# Replacements in a minibinder against a Streptomyces LysR substrate-binding protein

The target is a LysR substrate-binding domain-containing protein from Streptomyces.

Target sequence: MHGLVAGPLRIGGVASVLRTLVPDVLHRLIERHPRLEPSLRDGEAVDMIPMLQARQLDAVVTESWDHHPAHLPPGVRTTLLMHEDAQLAVPEGHPLAGREFVALDELQGELWTSCPAGSDAHEALRQLLRAHEVEAEVRYCVSDYATQLHLVAAGLAVTLVPRVVRASAPSSVRFVPCRPTVSRSVLVATGTEAETPRVRAFLAEMSRVANLPGQHP

Starting binder sequence: SDEAKEELEELFQEIKQVVENDDDPSDELYSLFYYVRQMIIHNVEITEDDVEKLKEKFEKLQQ

Predicted starting complex, target first:
């Protein structure tokens, strides 16, 4: 028997997931639990995990890249939602745009856009390029993938974007799979104390939506 | 549970061995390898049933 699902539910998360999965999740939760009061803020784990530990947030939707895993503190419970690839985004006229795949060492000399410095995505990109001895400049650091993809469409940069955001990209952006594959896990971090009914309902619905056909390859 | 976590770590070592001995592992096998690795790194809550489902997926990928 579960308790009443009601009251404030304070959710933080990385923009890529908040923009794609979370609206459907919240819509369905509110339909089923009319007294639930969700709130959202976007941000990066480095800023939001301390808020979770201080009980200023109830859940944080975050990410962990395979080649540069996130460091979550011991006082955090983690639910794994999904694992997804990221692909190189290039403008349609780019020499790599028609390729079946690109080896990471072929990316020499490109200008990059990425999430802000200190974010998991930014640090994962820098580590990836360094590990493959790619000399590159990350020139445009913005949290919004839509902004990054418009910079790509304008021919100003390339970037790596996770699958969940690719469907909304400008039509003049092309996506090229990387070899080796670049991937991330999407996680939800919560406190280690007994989960409240509203947190449990949120986790269940997030997991359900993450497993719907067409949400990942 | 502690038992499920031990089984998961054993499964990870089996998957790792197959990946390391394969000259060209499939994308699906790599994806499973990293998925299980992420579960271990983040100490994800799992059940013995969860591990059994992962073992079944691994077996199918080796066919």
């Amino acid at each position: 028997m579960h308790g009443l699902v009601a009251g404030p539910l304070r959710i933080g998360g990385v923009a890529s997931v908040l923009r794609t999965l979370v609206p459907d999740v919240l819509h369905r939760l509110i339909e089923r639990h009319p007294r639930l009061e969700p709130s959202l803020r976007d941000g990066e784990a480095v800023d939001m995990i301390p808020m979770l530990q201080a009980r200023q947030l109830d859940a944080v939707v975050t990410e962990s890249w395979d080649h540069h895993p996130a460091h979550l503190p011991p006082g955090v419970r983690t639910t794994l939602l999904m694992h997804e690839d990221a692909q190189l985004a290039v403008p349609e006229g780019h020499p790599l745009a028609g390729r079946e795949f690109v080896a990471l060492d072929e990316l020499q000399g490109e200008l990059w856009t990425s999430c802000p410095a200190g974010s998991d995505a930014h640090e994962a990109l820098r580590q990836l390029l360094r590990a493959h001895e790619v000399e590159a400049e990350v020139r445009y650091c913005v949290s919004d993938y839509a902004t990054q993809l418009h910079l790509v469409a304008a021919g100003l940069a390339v970037t790596l974007v996770p699958r969940v955001v690719r469907a909304s990209a400008p039509s003049s952006v092309r996506f090229v799979p990387c070899r080796p594959t670049v991937s991330r896990s999407v996680l939800v971090a919560t406190g280690t104390e007994a989960e409240t009914p509203r947190v449990r309902a949120f986790l269940a619905e997030m997991s359900r939506v993450a497993n719907l056909p067409g949400q990942h390859p | 549970s502690d038992e499920a976590k031990e089984e998961l770590e054993e499964l990870f070592q089996e998957i790792k061995q197959v990946v390391e001995n394969d000259d060209d592992p499939s994308d699906e096998l790599y994806s499973l390898f990293y998925y299980v690795r992420q579960m271990i790194i983040h100490n994800v809550e799992i059940t013995e049933d969860d591990v059994e489902k992962l073992k079944e997926k691994f077996e199918k990928l080796q066919q």

Every structure and binding outcome described here is a computer prediction rather than a measurement.

## 1. What happens on changing arginine 37 to isoleucine and valine 44 to leucine?

In the starting binder, our first reference, Arg37 on helix 2 hydrogen-bonds to the backbone of target Asp66, and the loop residue Val44 rests against target Leu80. The mutant scores far below the reference and has no reliable placement on the target. Isoleucine cannot donate a side-chain hydrogen bond and leucine needs more room than valine, but either replacement could be responsible.

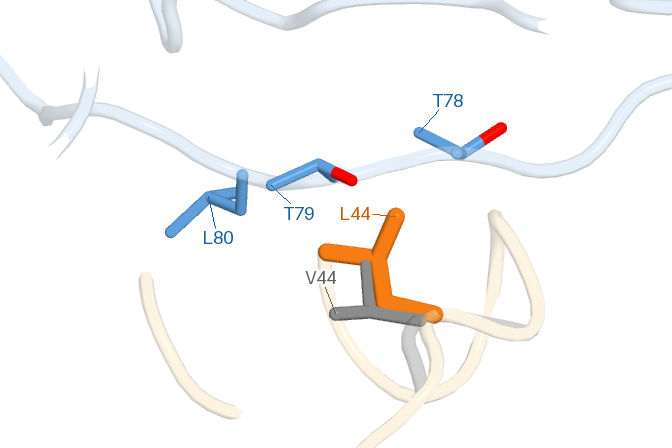
Valine 44 to leucine near target Thr78, Thr79 and Leu80, overlaid on the reference pose, with the old side chain gray, the new one orange and target residues blue. Here and below, any dashes link polar atoms that lie close in one sampled model; the text goes by what most predictions agree on, which may be fewer bonds.

## 2. How does the binder take aspartate 27 to proline with tyrosine 30 to glutamate?

Both positions lie early in helix 2. Asp27 forms a salt bridge with target Arg179, while Tyr30 has no consistent contact. The pair is predicted to improve binding and becomes the reference. Pro27 only grazes target Arg179 and Thr181, and Glu30 brushes Pro180. The salt bridge appears dispensable, and proline may steady the start of the helix, though the contacts do not explain the gain.

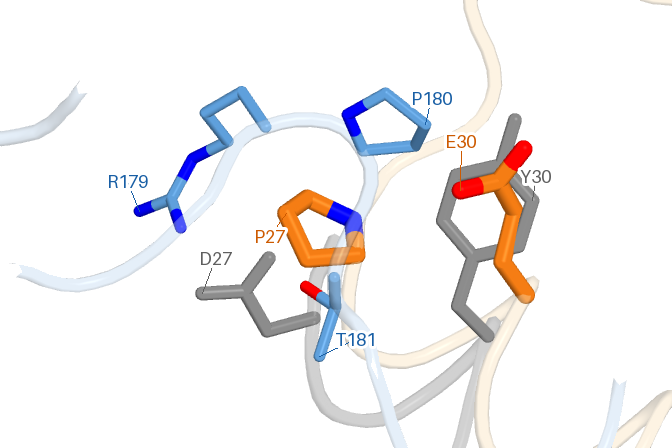
Aspartate 27 to proline and tyrosine 30 to glutamate beside target Arg179, Pro180 and Thr181.

## 3. What about tyrosine 34 to alanine, tyrosine 35 to glutamate and valine 44 to leucine?

Tyr34 lies against target Asp66 and His67, Tyr35 against Leu80 and His83, and Val44 against Leu80. By the model, this mutant is much less likely to bind, and its position is uncertain. A charge beside the target's nonpolar Leu80 is a plausible cost, although the other replacements may contribute.

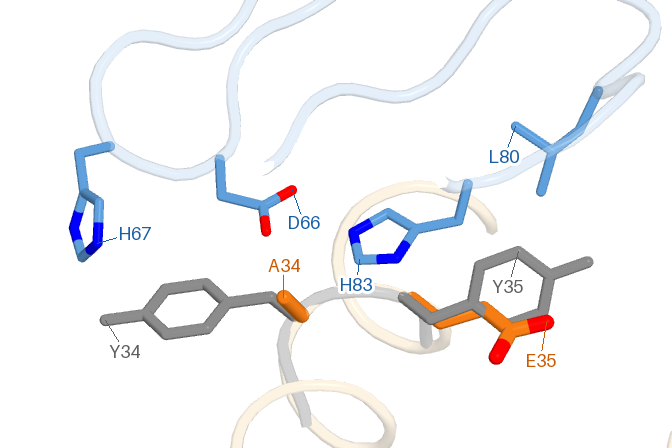
Tyrosine 35 to glutamate and tyrosine 34 to alanine, overlaid on the reference pose near target Asp66, His67, Leu80 and His83.

## 4. What does histidine 42 to methionine do?

His42, late in helix 2, hydrogen-bonds to target Ser64 and nestles among Ala70, Leu72, Thr78 and Leu187. The replacement is strongly disfavored by the calculation, which finds no convincing complex. This largely nonpolar pocket also holds a serine hydroxyl, so it probably suits a compact ring that can both pack and hydrogen-bond.

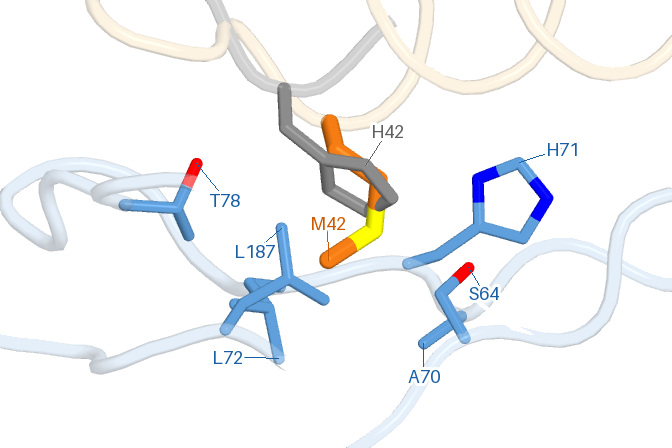
Histidine 42 to methionine among target Ser64, Ala70, His71, Leu72, Thr78 and Leu187.

## 5. How do arginine 37 to tyrosine and glutamate 45 to glutamine fare?

Arg37 bonds to the backbone of target Asp66, and Glu45, in the loop after helix 2, lightly touches target Thr78. Together the replacements are predicted to impair binding. Tyr37 merely skims target Asp66 and Pro69, and Gln45 skims Arg77 and Thr78. A stiff ring may fit this target loop less well than a flexible polar chain, but its effect is not isolated.

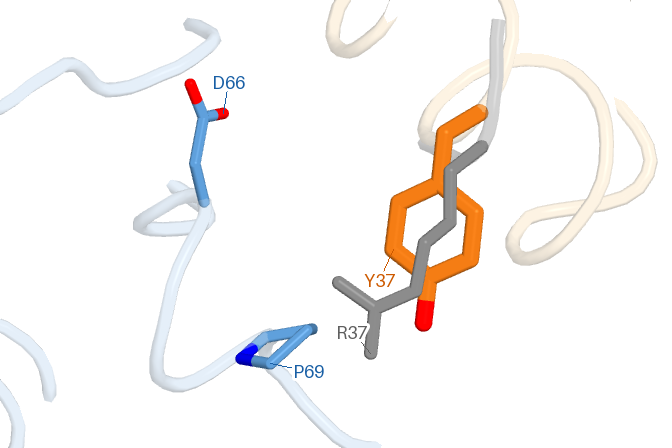
Arginine 37 to tyrosine next to target Asp66 and Pro69.

## 6. What follows from tyrosine 35 to glutamine and glutamine 38 to tryptophan?

Tyr35 covers target Leu80 and His83. Gln38, in the middle of the contact face, hydrogen-bonds to target Asp66 and to the side chain and backbone of Ser64, and presses against Ser185. The combination is computed to be highly unfavorable, with no dependable binding geometry. Tryptophan probably cannot reproduce the amide's bonds in that space, and Gln35 offers Leu80 less nonpolar surface.

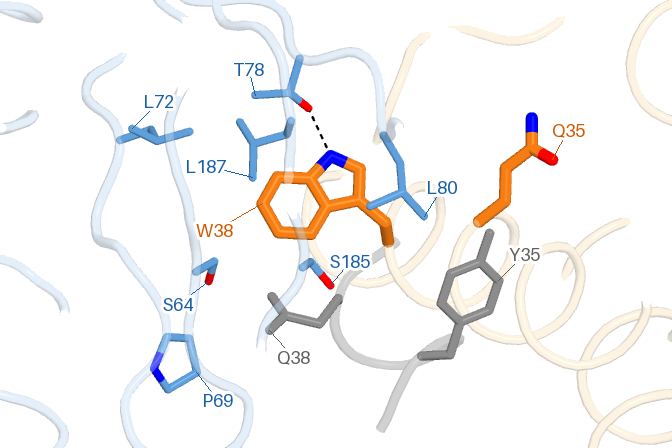
Glutamine 38 to tryptophan and tyrosine 35 to glutamine, with target Ser64, Pro69, Leu72, Thr78, Leu80, Ser185 and Leu187.

## 7. What is the effect of tyrosine 34 to lysine with glutamine 38 to lysine?

Both binder residues meet target Asp66, Tyr34 by packing and Gln38 through a hydrogen bond. The mutant scores well below the reference and cannot be placed with confidence. Although lysine could pair with aspartate, it only donates hydrogen bonds, whereas glutamine also accepts them. That difference may matter beside target Ser64, as may the loss of the binder's Tyr34 ring.

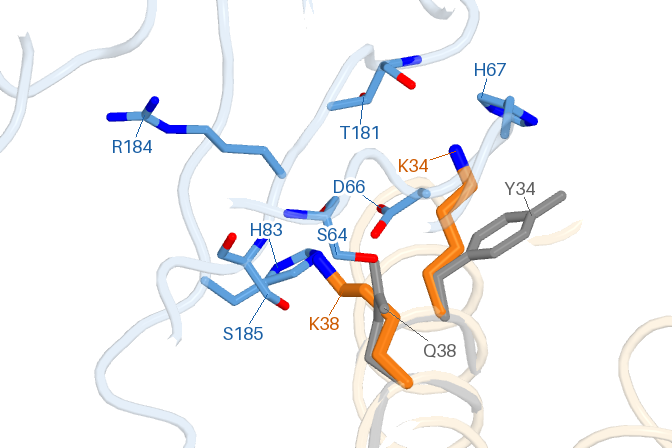
Glutamine 38 to lysine and tyrosine 34 to lysine, overlaid on the reference pose near target Ser64, Asp66, His67, His83, Thr181, Arg184 and Ser185.

## 8. What comes of tyrosine 34 to valine and lysine 53 to arginine?

Tyr34 leans on target Asp66 and His67, while Lys53 on helix 3 has no regular target partner. A severe loss of binding is predicted, leaving no trustworthy arrangement. Val34 is the likelier cause, since it sits at the interface and its branched side chain is awkward in a helix, but Arg53 cannot be excluded.

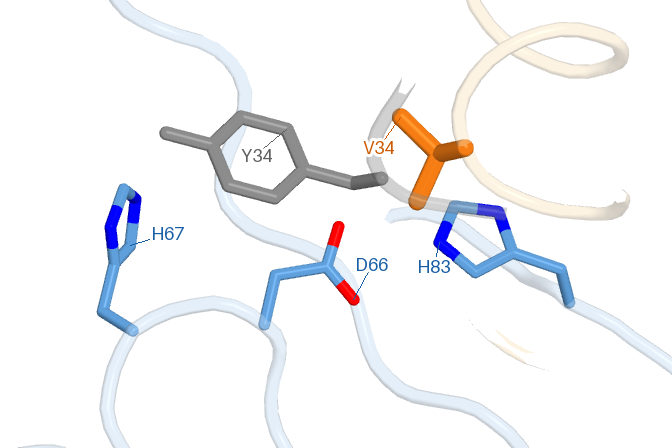
Tyrosine 34 to valine by target Asp66, His67 and His83.

## 9. How about proline 27 to glutamate, glutamate 30 to tyrosine and arginine 37 to methionine?

Pro27 and Glu30 lightly touch the target loop from Arg179 to Thr181, and Arg37 bonds to the backbone of target Asp66. The calculation heavily disfavors this mutant and settles on no clear pose. It removes both replacements from mutant 2 and makes position 37 nonpolar, and these possible costs cannot be separated.

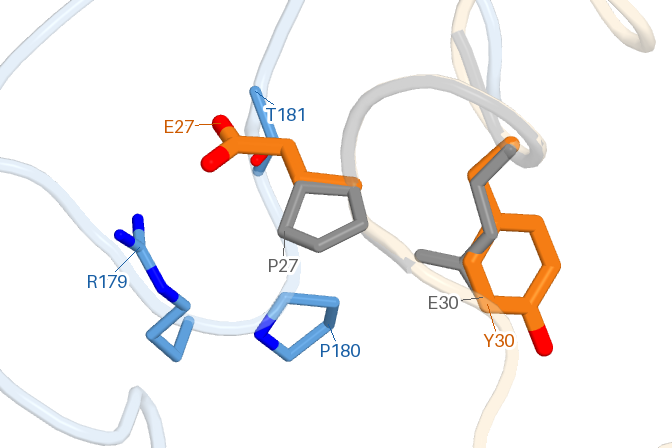
Proline 27 to glutamate and glutamate 30 to tyrosine, overlaid on the reference pose beside target Arg179, Pro180 and Thr181.

## 10. What do tyrosine 34 to threonine and methionine 39 to threonine bring?

Tyr34 contacts target Asp66 and His67, and Met39 sits against target Leu80. Binding is far less likely by the model, and no credible complex emerges. Threonine is polar and branches close to the backbone, so a pair of them may weaken helix 2 while covering less of the target.

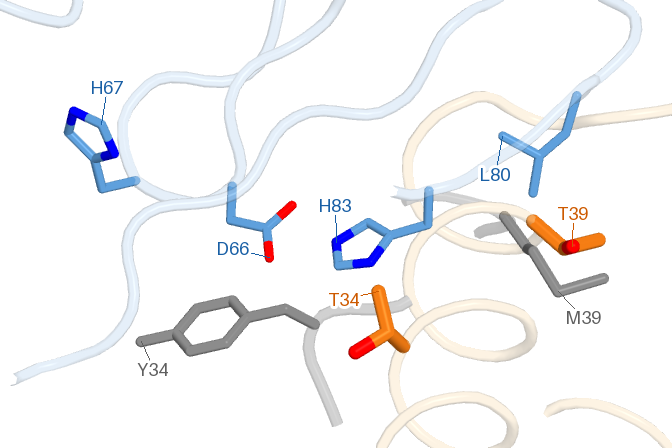
Tyrosine 34 to threonine and methionine 39 to threonine near target Asp66, His67, Leu80 and His83.

## 11. What does tyrosine 35 to leucine change?

The ring of Tyr35 lies over Leu80 and His83 on the target's strand surface. This replacement is predicted to improve binding greatly, and the mutant becomes the reference. Leu35 keeps both partners, and binder Glu45 gains a backbone-to-backbone hydrogen bond with target Thr78. The smaller, wholly nonpolar side chain probably fits this patch more snugly.

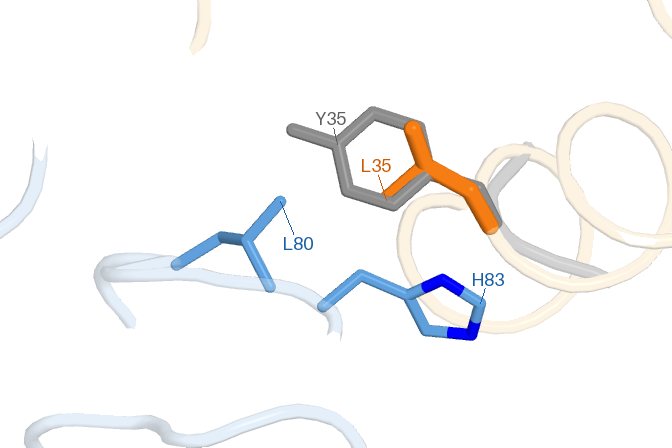
Tyrosine 35 to leucine against target Leu80 and His83.

## 12. What results from proline 27 to leucine, tyrosine 34 to leucine and histidine 42 to aspartate?

Pro27 grazes target Arg179 and Thr181, Tyr34 meets Asp66 and His67, and His42 fills the pocket by Ser64 and Leu187. The set is computed to be very unfavorable, and its placement is unreliable. Burying a negative charge in that pocket is a likely penalty, consistent with its sensitivity in mutant 4, though the leucines may add to it.

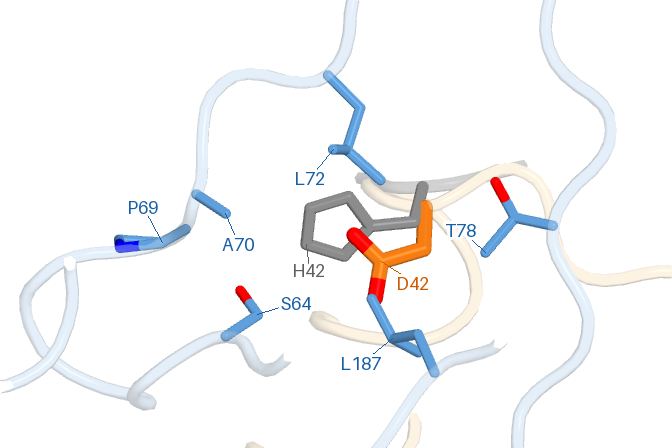
Histidine 42 to aspartate, overlaid on the reference pose among target Ser64, Pro69, Ala70, Leu72, Thr78 and Leu187.

## 13. How do valine 18 to alanine, tyrosine 34 to glycine and aspartate 50 to glutamate work out?

Val18 on helix 1 and Asp50 on helix 3 make no lasting target contact, while Tyr34 rests on target Asp66 and His67. The mutant scores above the reference and takes its place.

Ala18 and Glu50 remain out of contact, and Gly34 just brushes target Asp66 and His83. Binder Glu30 now packs against target Thr181 and hydrogen-bonds to its side chain and backbone. Meanwhile, binder Met39 loosens from Leu80 and Glu45 loses its bond to Thr78. Removing the side chain at 34 may let the helix settle toward Thr181, but the gain belongs to the three replacements together.

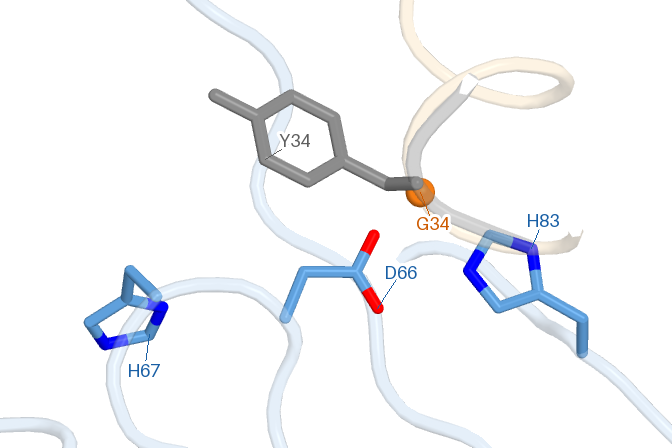
Tyrosine 34 to glycine near target Asp66, His67 and His83.

## 14. Does methionine 39 to valine matter?

Met39 now has only slight contact with target Leu80. Predicted binding is essentially unchanged, so the reference stays. Val39 touches Leu80 just as lightly, suggesting that this peripheral position accepts either nonpolar residue.

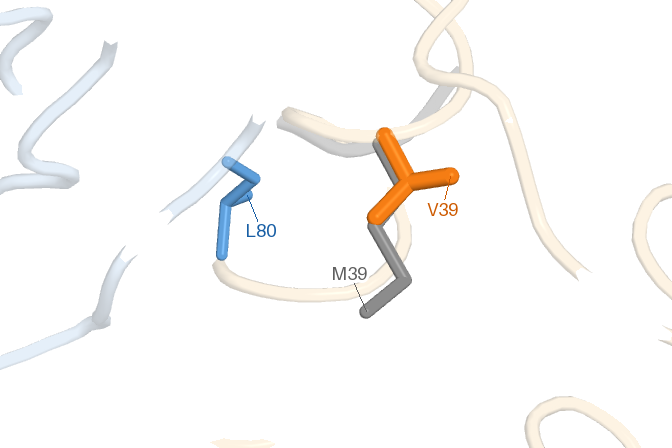
Methionine 39 to valine beside target Leu80.

## 15. What happens with arginine 37 to glutamine?

Arg37 still hydrogen-bonds to the backbone of target Asp66. The mutant scores level with the reference and is not carried forward. Gln37 only skims Asp66, so the bond appears inessential here, and its loss alone may not explain the earlier mutants at this position.

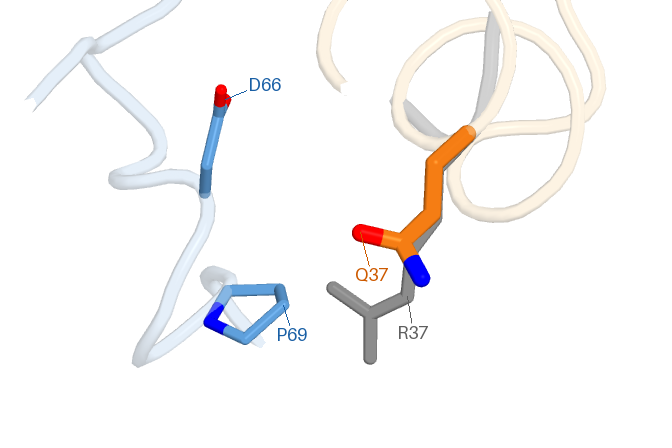
Arginine 37 to glutamine next to target Asp66 and Pro69.

## 16. What difference does glycine 34 to serine make?

Gly34 makes glancing contact with target Asp66 and His83. Serine is disfavored by the calculation. It touches the same residues, but binder Glu30 loses its packing and hydrogen bonds with target Thr181, while binder Glu45 regains its backbone bond to Thr78 and packs against Arg77. Even a small side chain seems to shift the helix away from Thr181.

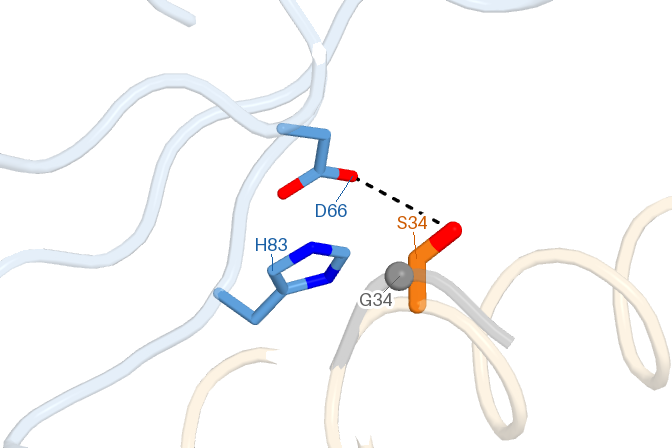
Glycine 34 to serine by target Asp66 and His83.

## 17. What about leucine 35 to threonine with glutamine 38 to tyrosine?

Leu35 covers target Leu80 and His83, and Gln38 bonds to Ser64 and Asp66. The pair is predicted to impair binding sharply, with no well-defined complex. Threonine probably covers the nonpolar patch poorly, and tyrosine may crowd the polar site, but neither is tested alone.

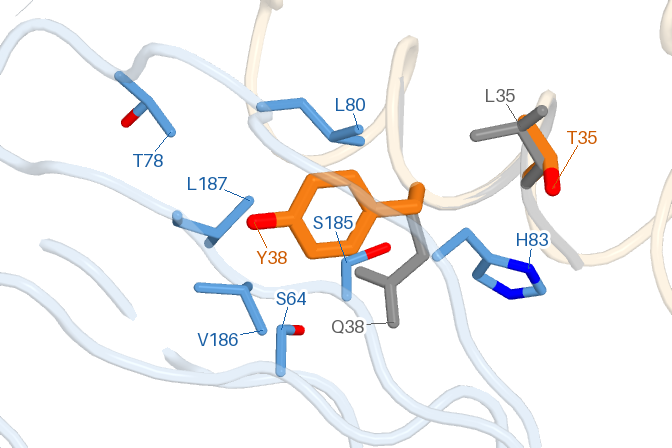
Glutamine 38 to tyrosine and leucine 35 to threonine, overlaid on the reference pose near target Ser64, Thr78, Leu80, His83, Ser185, Val186 and Leu187.

## 18. How do glutamine 38 to asparagine and histidine 42 to tyrosine perform?

Gln38 and His42 both hydrogen-bond to target Ser64, from successive turns of helix 2. The mutant is much less likely to bind, by the model.

Asn38 bonds to target Asp66 and Ser185 but loses Ser64. Tyr42 keeps the Ser64 bond, packs against Thr78 and Leu187, and adds hydrogen bonds involving Ala70 and Thr78. Binder Leu35, however, no longer packs against Leu80. The shorter amide and larger ring may displace the helix, costing more than the new bonds provide.

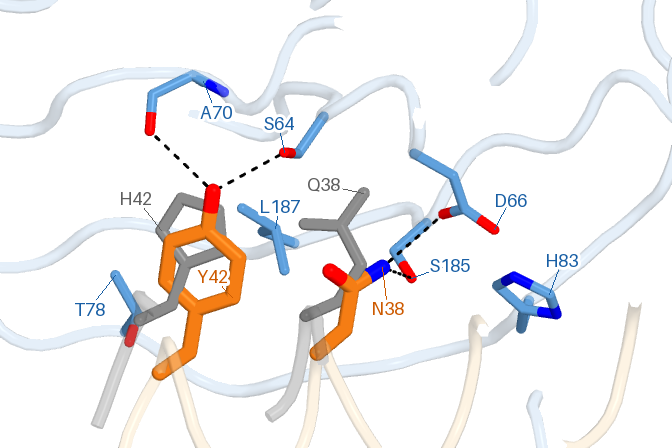
Histidine 42 to tyrosine and glutamine 38 to asparagine, with target Ser64, Asp66, Ala70, Thr78, His83, Ser185 and Leu187.

## Which design comes out on top, and what does this target want?

Mutant 13 is the best overall, scoring far above the starting binder with a confidently predicted interface. It carries Ala18, Pro27, Glu30, Gly34, Leu35 and Glu50.

Final binder sequence: SDEAKEELEELFQEIKQAVENDDDPSPELESLFGLVRQMIIHNVEITEDEVEKLKEKFEKLQQ

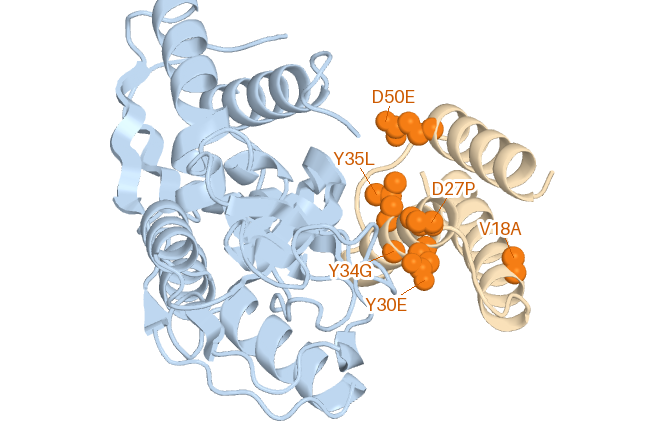
The final complex, with the target pale blue, the binder pale orange and side chains that differ from the start as orange spheres.

The predictions favor a binder that lays helix 2 across the target's strands and neighboring loops. At its center they favor Gln38, an amide long enough to bond to both target Ser64 and Asp66, and His42, a compact polar ring in the pocket by Ser64 and Leu187. Position 35 does best with leucine against target Leu80 and His83, the clearest gain from a single replacement. In the final design, glycine at 34 is preferred to serine, apparently because it lets Glu30 reach target Thr181.

Binder Ser31 bonds to target His83, Ile41 packs against Pro69 and Val44 against Leu80, though none is varied alone. The edges are more forgiving: 37 accepts arginine or glutamine, 39 accepts methionine or valine, and 27 needs no salt bridge.

The calculations argue against methionine at 42. With less certainty, because these came in combinations, they also argue against aspartate or tyrosine at 42, anything tried in place of Gln38, charged or small polar residues at 35, branched residues at 34, and nonpolar or aromatic residues at 37.